The target is an NTF2 domain-containing protein from Sordariomycetes.

Target sequence: MSLPSRETELKVSADAASNFADAYYDALNRRKPSGTLSNFYTTACSKYPSQPDISINGAVLQGGPDEYVALLDTQGPDVRYEVESLDAHVVNADFSLGCPDHLQKGDEKGAKCSVAAQVTGRVYYGKGRDAPVKTFNEVFVLVPNWDTFGKNPPRGARRWLVMSQNFRAL

Starting binder: PRYRVRVYDDLADFLRRILRNFRHLSKDGDWDEDLKEFADFFLRFWRRFGDDDELLEVFRELLSER

A model of the two together, with the target as the first chain:
């Protein structure tokens, strides 16, 4: 058995999307030093040679995650994201891009897939009840972090990495 | 979590959900440009994965619906 069951795939997509989103938007909301956000992207794993595809309100960022971090830093300290719903789908249940040879055995746990996740929610631009609010929709394509499949993964390594991202807010 | 998680086993249903939300966020009735931008986004990632003509066919179908 080299591929997981359908039931395992569905559970994995839900878990991947929700665990990723919880950590990702928590990182955005903490407004901590911006360098930690890059850990959520494929550039944190040497097995992925290309920059992730990041689109923000119709603009494709040529500088990858670092450019997005710089853009986020211009928002000011009181911007807060609130997730309202999450949709998940396994895009490729047999995902092997960048996968080291020693990890290409069976996948009963369904960890070797790519997952598309849509997040819908609100962005609050400031504190207080009069702060501007926008509805946002964000779509991610999440891929495995191959560095987390060993016995001693790097400290702070994320299991799911953004390979593609599209953010829109009105 | 205080949000609902929905899981899809069908790509077309997933994309229809996304397009419904995308249409709601479309500015000034410029839906055709926003849809083209969204299609370009998904087709770029499809080429990276190269896995399934199903994605392209589903997307062509969705674009033809309006």
């Amino acid at each position: 058995m080299s591929l997981p069951s359908r039931e395992t795939e569905l559970k994995v997509s839900a878990d991947a999307a929700s665990n990723f989103a919880d950590a990702y938007y928590d990182a955005l909301n903490r407004r901590k030093p911006s360098g930690t956000l890059s850990n959520f992207y494929t550039t944190a794993c040497s097995k992925y040679p290309s920059q992730p595809d990041i689109s923000i309100n119709g603009a494709v960022l040529q500088g990858g995650p670092d450019e997005y971090v710089a853009l986020l830093d211009t928002q000011g300290p009181d911007v807060r994201y609130e997730v309202e719903s999450l949709d998940a789908h396994v895009v490729n249940a047999d995902f092997s891009l960048g996968c080291p040879d020693h990890l290409q055995k069976g996948d009963e746990k369904g960890a070797k897939c790519s997952v598309a996740a849509q997040v819908t929610g609100r962005v609050y631009y400031g504190k207080g009840r009069d702060a501007p609010v926008k509805t946002f929709n964000e779509v991610f394509v999440l891929v495995p972090n191959w560095d987390t499949f060993g016995k001693n993964p790097p400290r702070g390594a994320r299991r799911w990495l953004v390979m593609s991202q599209n953010f829109r807010a009105l | 979590p205080r949000y609902r998680v929905r899981v899809y086993d069908d790509l077309a249903d997933f994309l229809r959900r996304i397009l419904r939300n995308f249409r709601h966020l479309s500015k000034d009735g410029d839906w055709d440009e926003d849809l083209k931008e969204f299609a370009d986004f998904f087709l770029r990632f499809w080429r990276r994965f190269g896995d399934d003509d199903e994605l392209l066919e589903v997307f062509r179908e969705l674009l033809s619906e309006r």

Nothing was measured in the lab: the structures are predictions, and every effect was judged by a computed score for the interface.

## Variant 1: Y8L, L11N, K27A, F45K

On the binder's strand, Y8 hydrogen-bonded to target D87. L11, in its first helix, rested on target H89, loop residue K27 had no lasting contact, and F45, in its second helix, lay against target V141 and S164.

Computed binding went down, leaving the starting design as the incumbent. N11 hydrogen-bonded to H89, but L8 lost the bond to D87, and K45 left V141 for a salt bridge with target D53, while binder R44 lost its own. Either loss may have mattered.

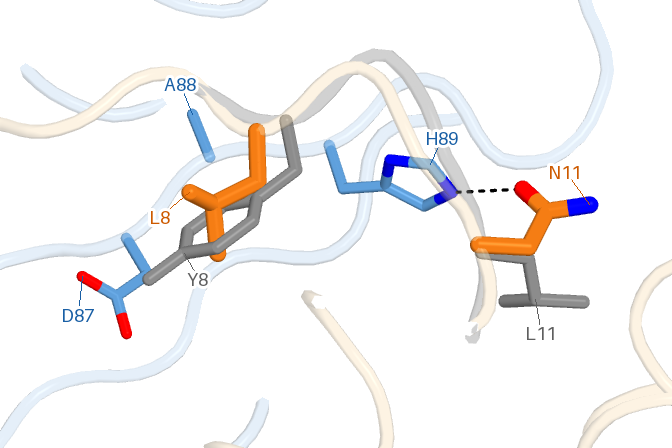
Y8L and L11N beside target D87, A88 and H89, with old side chains gray, new ones orange and target residues blue. Only one of the repeated predictions is pictured each time, with dashes for its possible hydrogen bonds; the description keeps to bonds found in a majority of the models.

## Variant 2: L25I

L25, late in the binder's first helix, sat against target T135, N137 and L170. The score hardly moved, and the incumbent stayed. Isoleucine kept those neighbors and added F136, suggesting that this patch accepts either hydrophobic shape.

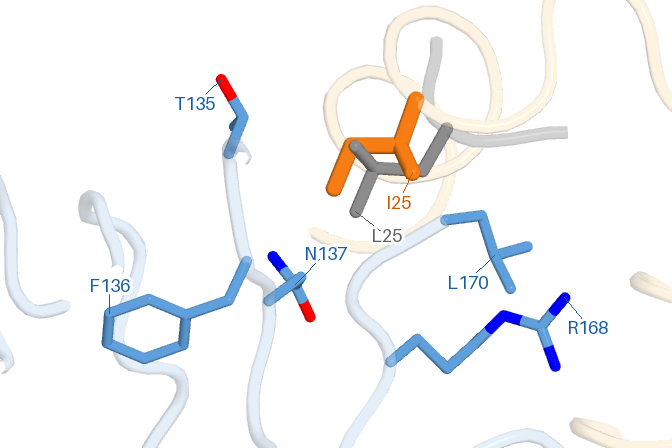
L25I with target T135, F136, N137, R168 and L170.

## Variant 3: L11N

This time the binder leucine touching target H89 was replaced alone. The swap was predicted to be tolerated, though it was not kept. Asparagine's hydrogen bond to the histidine apparently made up for the lost packing, so variant 1 probably suffered from its other swaps.

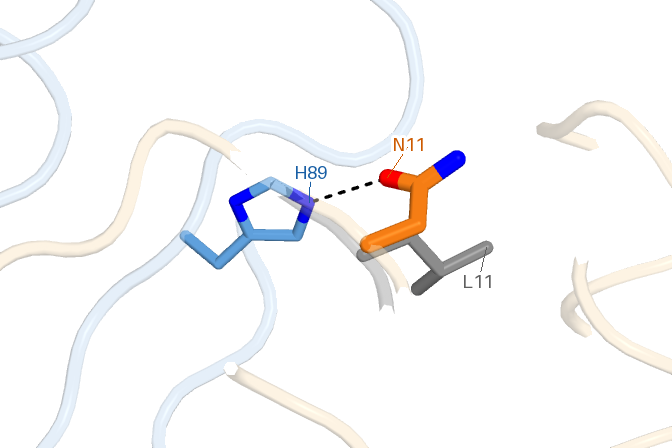
L11N next to target H89.

## Variant 4: D9K, F14L, I18E, F22Y

Binder loop residue D9 only grazed the target. Along the first helix, F14 covered target D87, A88, H89 and A116, I18 met Q118 and V139, and F22 leaned on R168.

Predicted affinity decreased sharply, and the variant was discarded. The binder could no longer be placed reliably. Shrinking F14 and putting a charge against V139 are plausible causes, but neither was isolated.

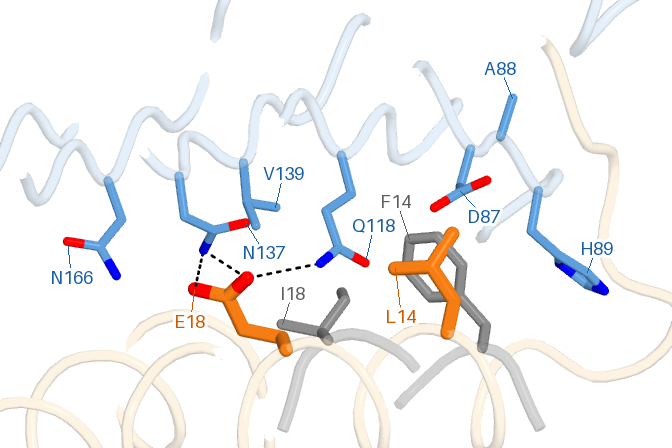
F14L and I18E near target D87, H89, Q118 and V139.

## Variant 5: R6Q, R17K, K27M, F42R

Binder R6 paired through its backbone with target L86 and A88, and R17 formed a salt bridge with target D87. K27 had no regular partner, while F42, in the second helix, touched target V139.

This variant was inferior to the incumbent by the score. Q6 preserved the backbone pairing and M27 reached target L170, but K17 lost the salt bridge and R42 left V139. Those losses probably outweighed the gain.

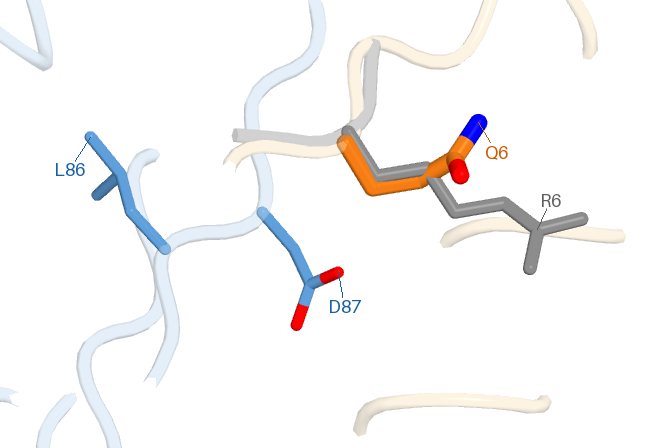
R6Q alongside target L86 and D87.

## Variant 6: Y8H, L11M, F41V, R44A

Binder Y8 and L11 engaged the target's D87 to H89 stretch. In the second helix, F41 lay across target V139, S164, Q165 and N166, and R44 bonded to D53 and S55.

The set was predicted to be severely damaging and was dropped. No dependable complex emerged, perhaps because two aromatic contacts and a salt bridge were disturbed at once.

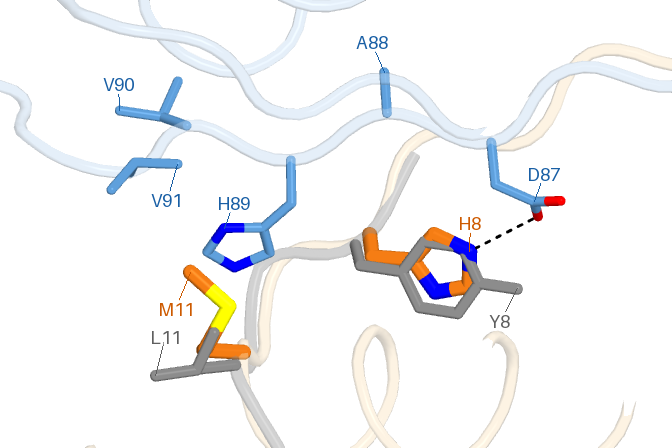
Y8H and L11M by target residues D87 through V91.

## Variant 7: I18V, F41W

Binder I18 and F41 bore on target V139 from different helices, with I18 also touching Q118 and F41 spanning S164 to N166.

Computed binding went up, and this became the incumbent. V18 kept both neighbors, while W41 retained most of the packing and hydrogen-bonded to S164. Tryptophan's broad ring and NH donor plausibly suit this partly polar surface, although the swaps were not tested separately.

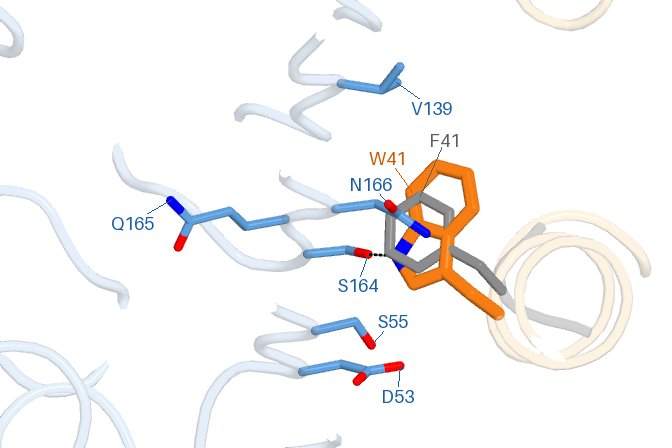
F41W among target V139, S164, Q165 and N166.

## Variant 8: Y3I, F14E, V18I, E37S

Just before the binder's strand, Y3 hydrogen-bonded to target S18 and D22 and rested on V83, E84 and L86. F14 covered target D87 to H89 and A116 to Q118, V18 touched Q118 and V139, and E37 paired with R168.

By the score, the result was far inferior, so the incumbent held. The binder's position became uncertain. Likely culprits include losing the tyrosine's bonds and placing glutamate near the target's acidic D87.

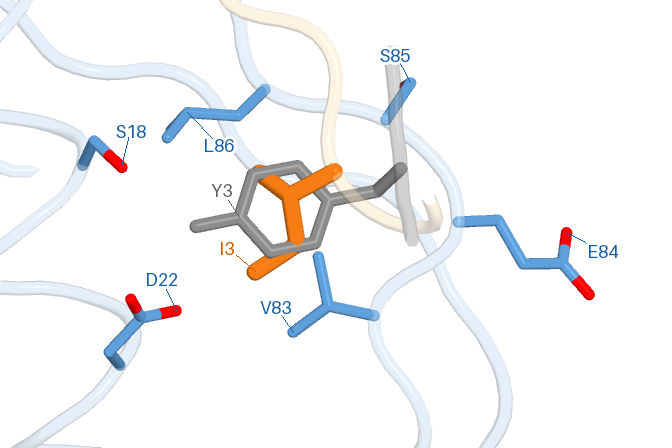
Y3I with target S18, D22, V83, E84 and L86.

## Variant 9: D9T, V18A, F45R, F49Y

Binder D9 touched target R6, and V18 met Q118 and V139. Further along the second helix, F45 lay on target M163 and S164, while F49 only brushed N92 and S114.

Predicted affinity decreased steeply, and none of the swaps was kept. T9 shifted to target L10, Y49 touched V91, and A18 lost V139. Like lysine earlier, R45 turned toward target D53. That salt bridge may be poor compensation for lost hydrophobic packing.

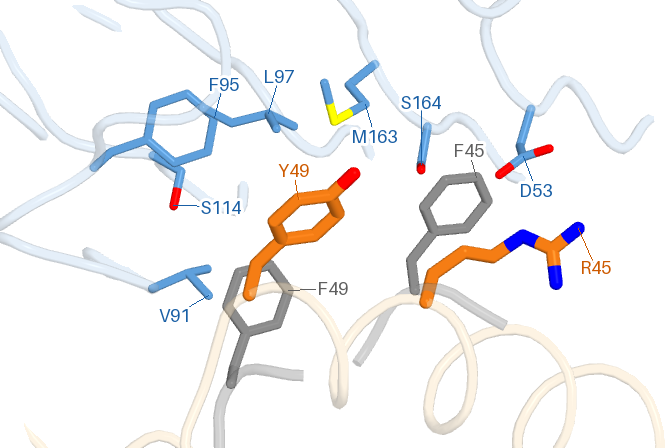
F49Y and F45R near target D53, V91, M163 and S164, with the old binder overlaid on the new pose.

## Variant 10: D9E, E37D, F45A, F49V

Binder D9 again started against target R6, and E37 held a salt bridge with target R168. F45 lay on M163 and S164, with F49 skimming N92 and S114.

The combination was predicted to be advantageous and took over as the incumbent. E9 touched target R6 and L10. D37 gave up the salt bridge, A45 made little contact, and binder W41 lost its bond to S164. However, V49 settled against target F95 and S114 with a backbone hydrogen bond to N92, and binder R48 bonded to the backbones of Q51 and M163. Smaller side chains may have let this helix seat better, though no single swap can be credited.

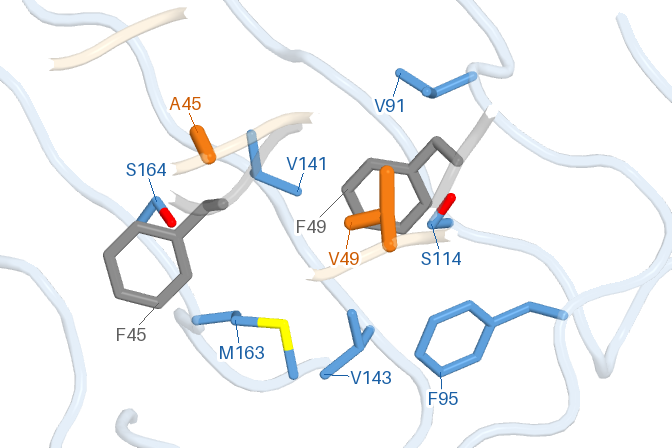
F49V and F45A near target F95, S114, V141 and S164, with the old binder overlaid on the new pose.

## Variant 11: D30E

D30, early in the binder's second helix, had no consistent target contact. Predicted affinity increased, making this the new incumbent. E30 also stayed clear of the target, so the contacts do not explain the gain.

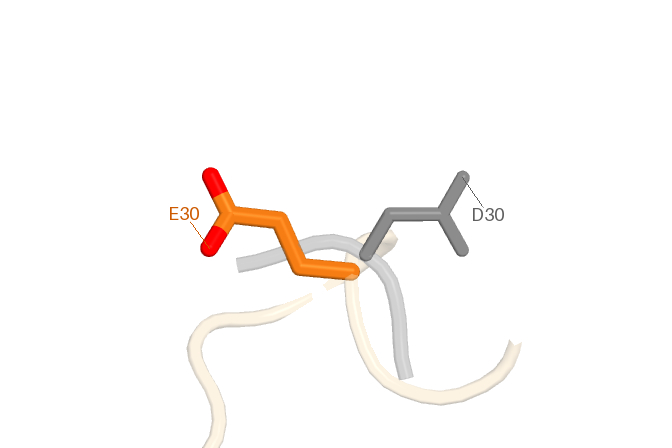
D30E, with no target residue close enough to draw.

## Variant 12: R4K, V5I, L11M, R44F

On the binder's strand, R4 paired with target L86's backbone and V5 touched A14 and L86. L11 rested on target H89, and R44 formed a salt bridge with D53.

Computed binding went down a long way, and the incumbent remained. K4 still paired with the target strand, but I5 lost A14, M11 nearly left H89, and F44 could only lean on D53. Binder F14 and V18 also lost contacts, suggesting a broader loosening.

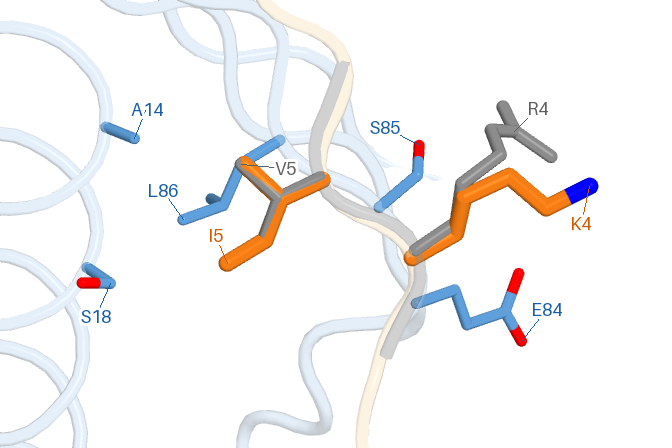
R4K and V5I beside target A14, E84, S85 and L86.

## Variant 13: R4N, D10S

Binder R4 made a backbone pairing with target L86, and loop residue D10 lightly touched H89. The variant scored about level with the incumbent and was not adopted. N4 lost the pairing, while S10 stayed peripheral. New packing by binder Y3 and V5 may have compensated.

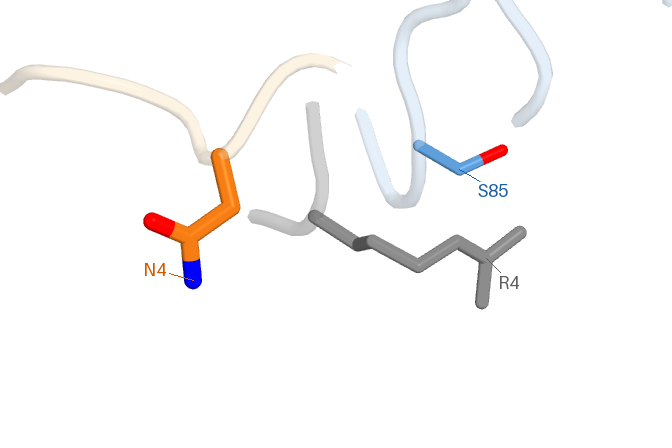
R4N next to target S85.

## Variant 14: D10T, R47S

Binder D10 sat at the fringe of target H89, and R47, in the second helix, had no settled partner. Computed binding was essentially unchanged, as was the incumbent. Neither replacement engaged the target further, suggesting that these positions contribute little.

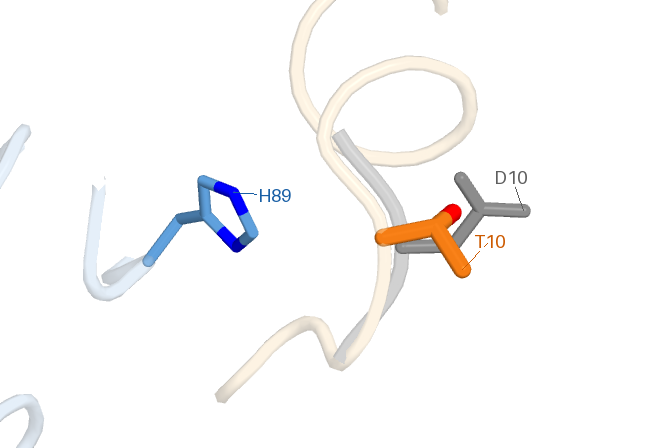
D10T near target H89.

## Variant 15: S26Y, W41E

Binder loop residue S26 made no persistent contact, whereas W41 covered target V139 and S164 to N166 and hydrogen-bonded to Q165's backbone.

The pair was predicted to be damaging and was rejected. Y26 reached target R168, but E41 made only glancing contacts, and binder R44 lost its salt bridge. A small, charged side chain probably cannot replace the ring's broad coverage.

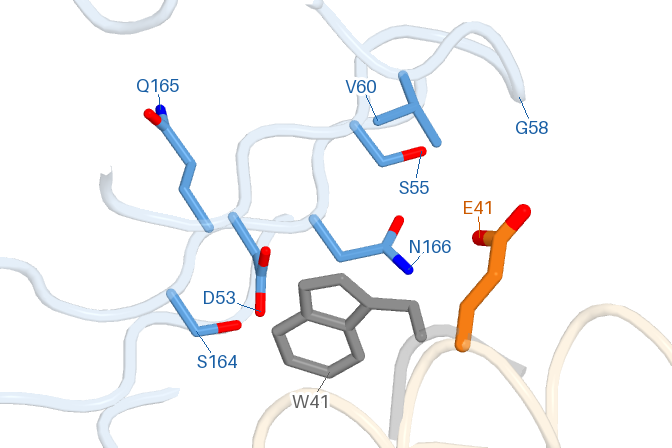
W41E with target D53, S164, Q165 and N166.

## Variant 16: Y3R, V5L, L25I, W46L

Binder Y3 bonded to target D22 and packed against V83, E84 and L86, while V5 touched A14 and L86. L25 occupied the patch around target T135 and L170, and W46, in the second helix, contacted V91, A116 and V141.

Predicted affinity decreased, so the incumbent stood. R3 moved to target L3, P4 and E9, L5 disengaged, and binder R4 and R6 lost their strand pairing. L46 kept only V91. Since L25I had been tolerated alone, the displaced strand and smaller residue 46 are likelier causes.

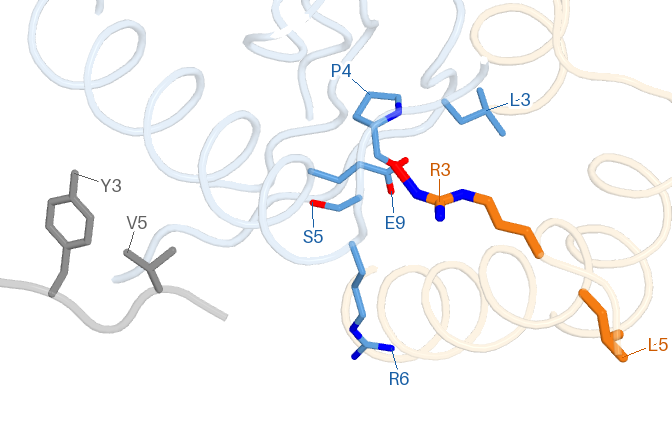
Y3R and V5L near target L3, P4 and E9, with the old binder overlaid on the new pose.

## Variant 17: L25V, V49Y

Binder L25 touched target T135 to N137, R168 and L170. V49 nestled among target V91, F95, S114 and V141 and bonded through its backbone to N92.

The variant was inferior by the score and was set aside. V25 kept its neighbors, but Y49 retained only V91, as in variant 9. Tyrosine may be too bulky here, although binder N21 also lost its hold on target N137.

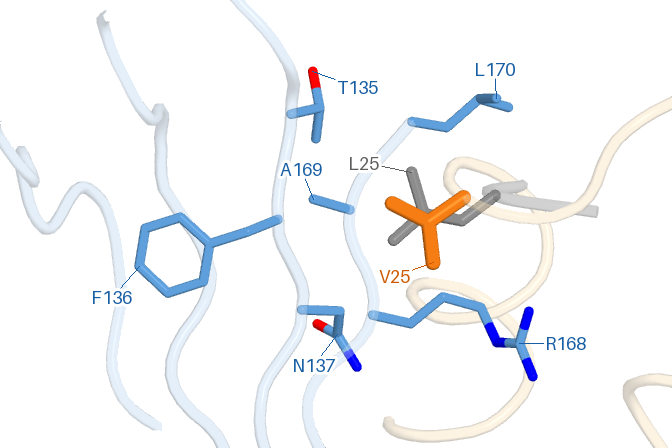
L25V among target T135, F136, N137, R168 and L170.

## The resulting design

The best design was variant 11, which carried D9E, I18V, D30E, E37D, F41W, F45A and F49V. It was far superior to the start by the score, with a confidently predicted interface.

Final binder: PRYRVRVYEDLADFLRRVLRNFRHLSKDGEWDEDLKDFADWFLRAWRRVGDDDELLEVFRELLSER

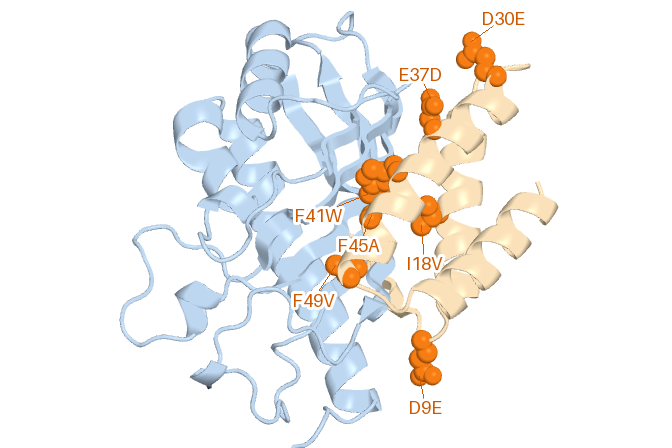
The final complex, with the target pale blue, the binder pale orange and side chains that differ from the start as orange spheres.

## What this target wants

The predictions favor a binder strand, residues 4 to 8, paired with the target's L86 to H89 edge, with tyrosines at 3 and 8 bonding to target D22 and D87. In the first helix, they favor phenylalanine at 14, a modest hydrophobic residue at 18 against target V139, and leucine or isoleucine at 25.

In the second helix, the preferred pattern is tryptophan at 41 across target S164 to N166, arginine at 44 for D53, and tryptophan at 46 against V91, A116 and V141. Alanine at 45 and valine at 49 accompanied closer contact by binder R48 and by residue 49 itself. Glutamate at 30 helped for reasons the contacts leave open, while 10 and 47 appear permissive.

Most swaps came in groups, so the warnings are inferences: avoid charges at binder positions 14, 18, 41 and 45, tyrosine at 49, and changes that pull the strand off the target's edge.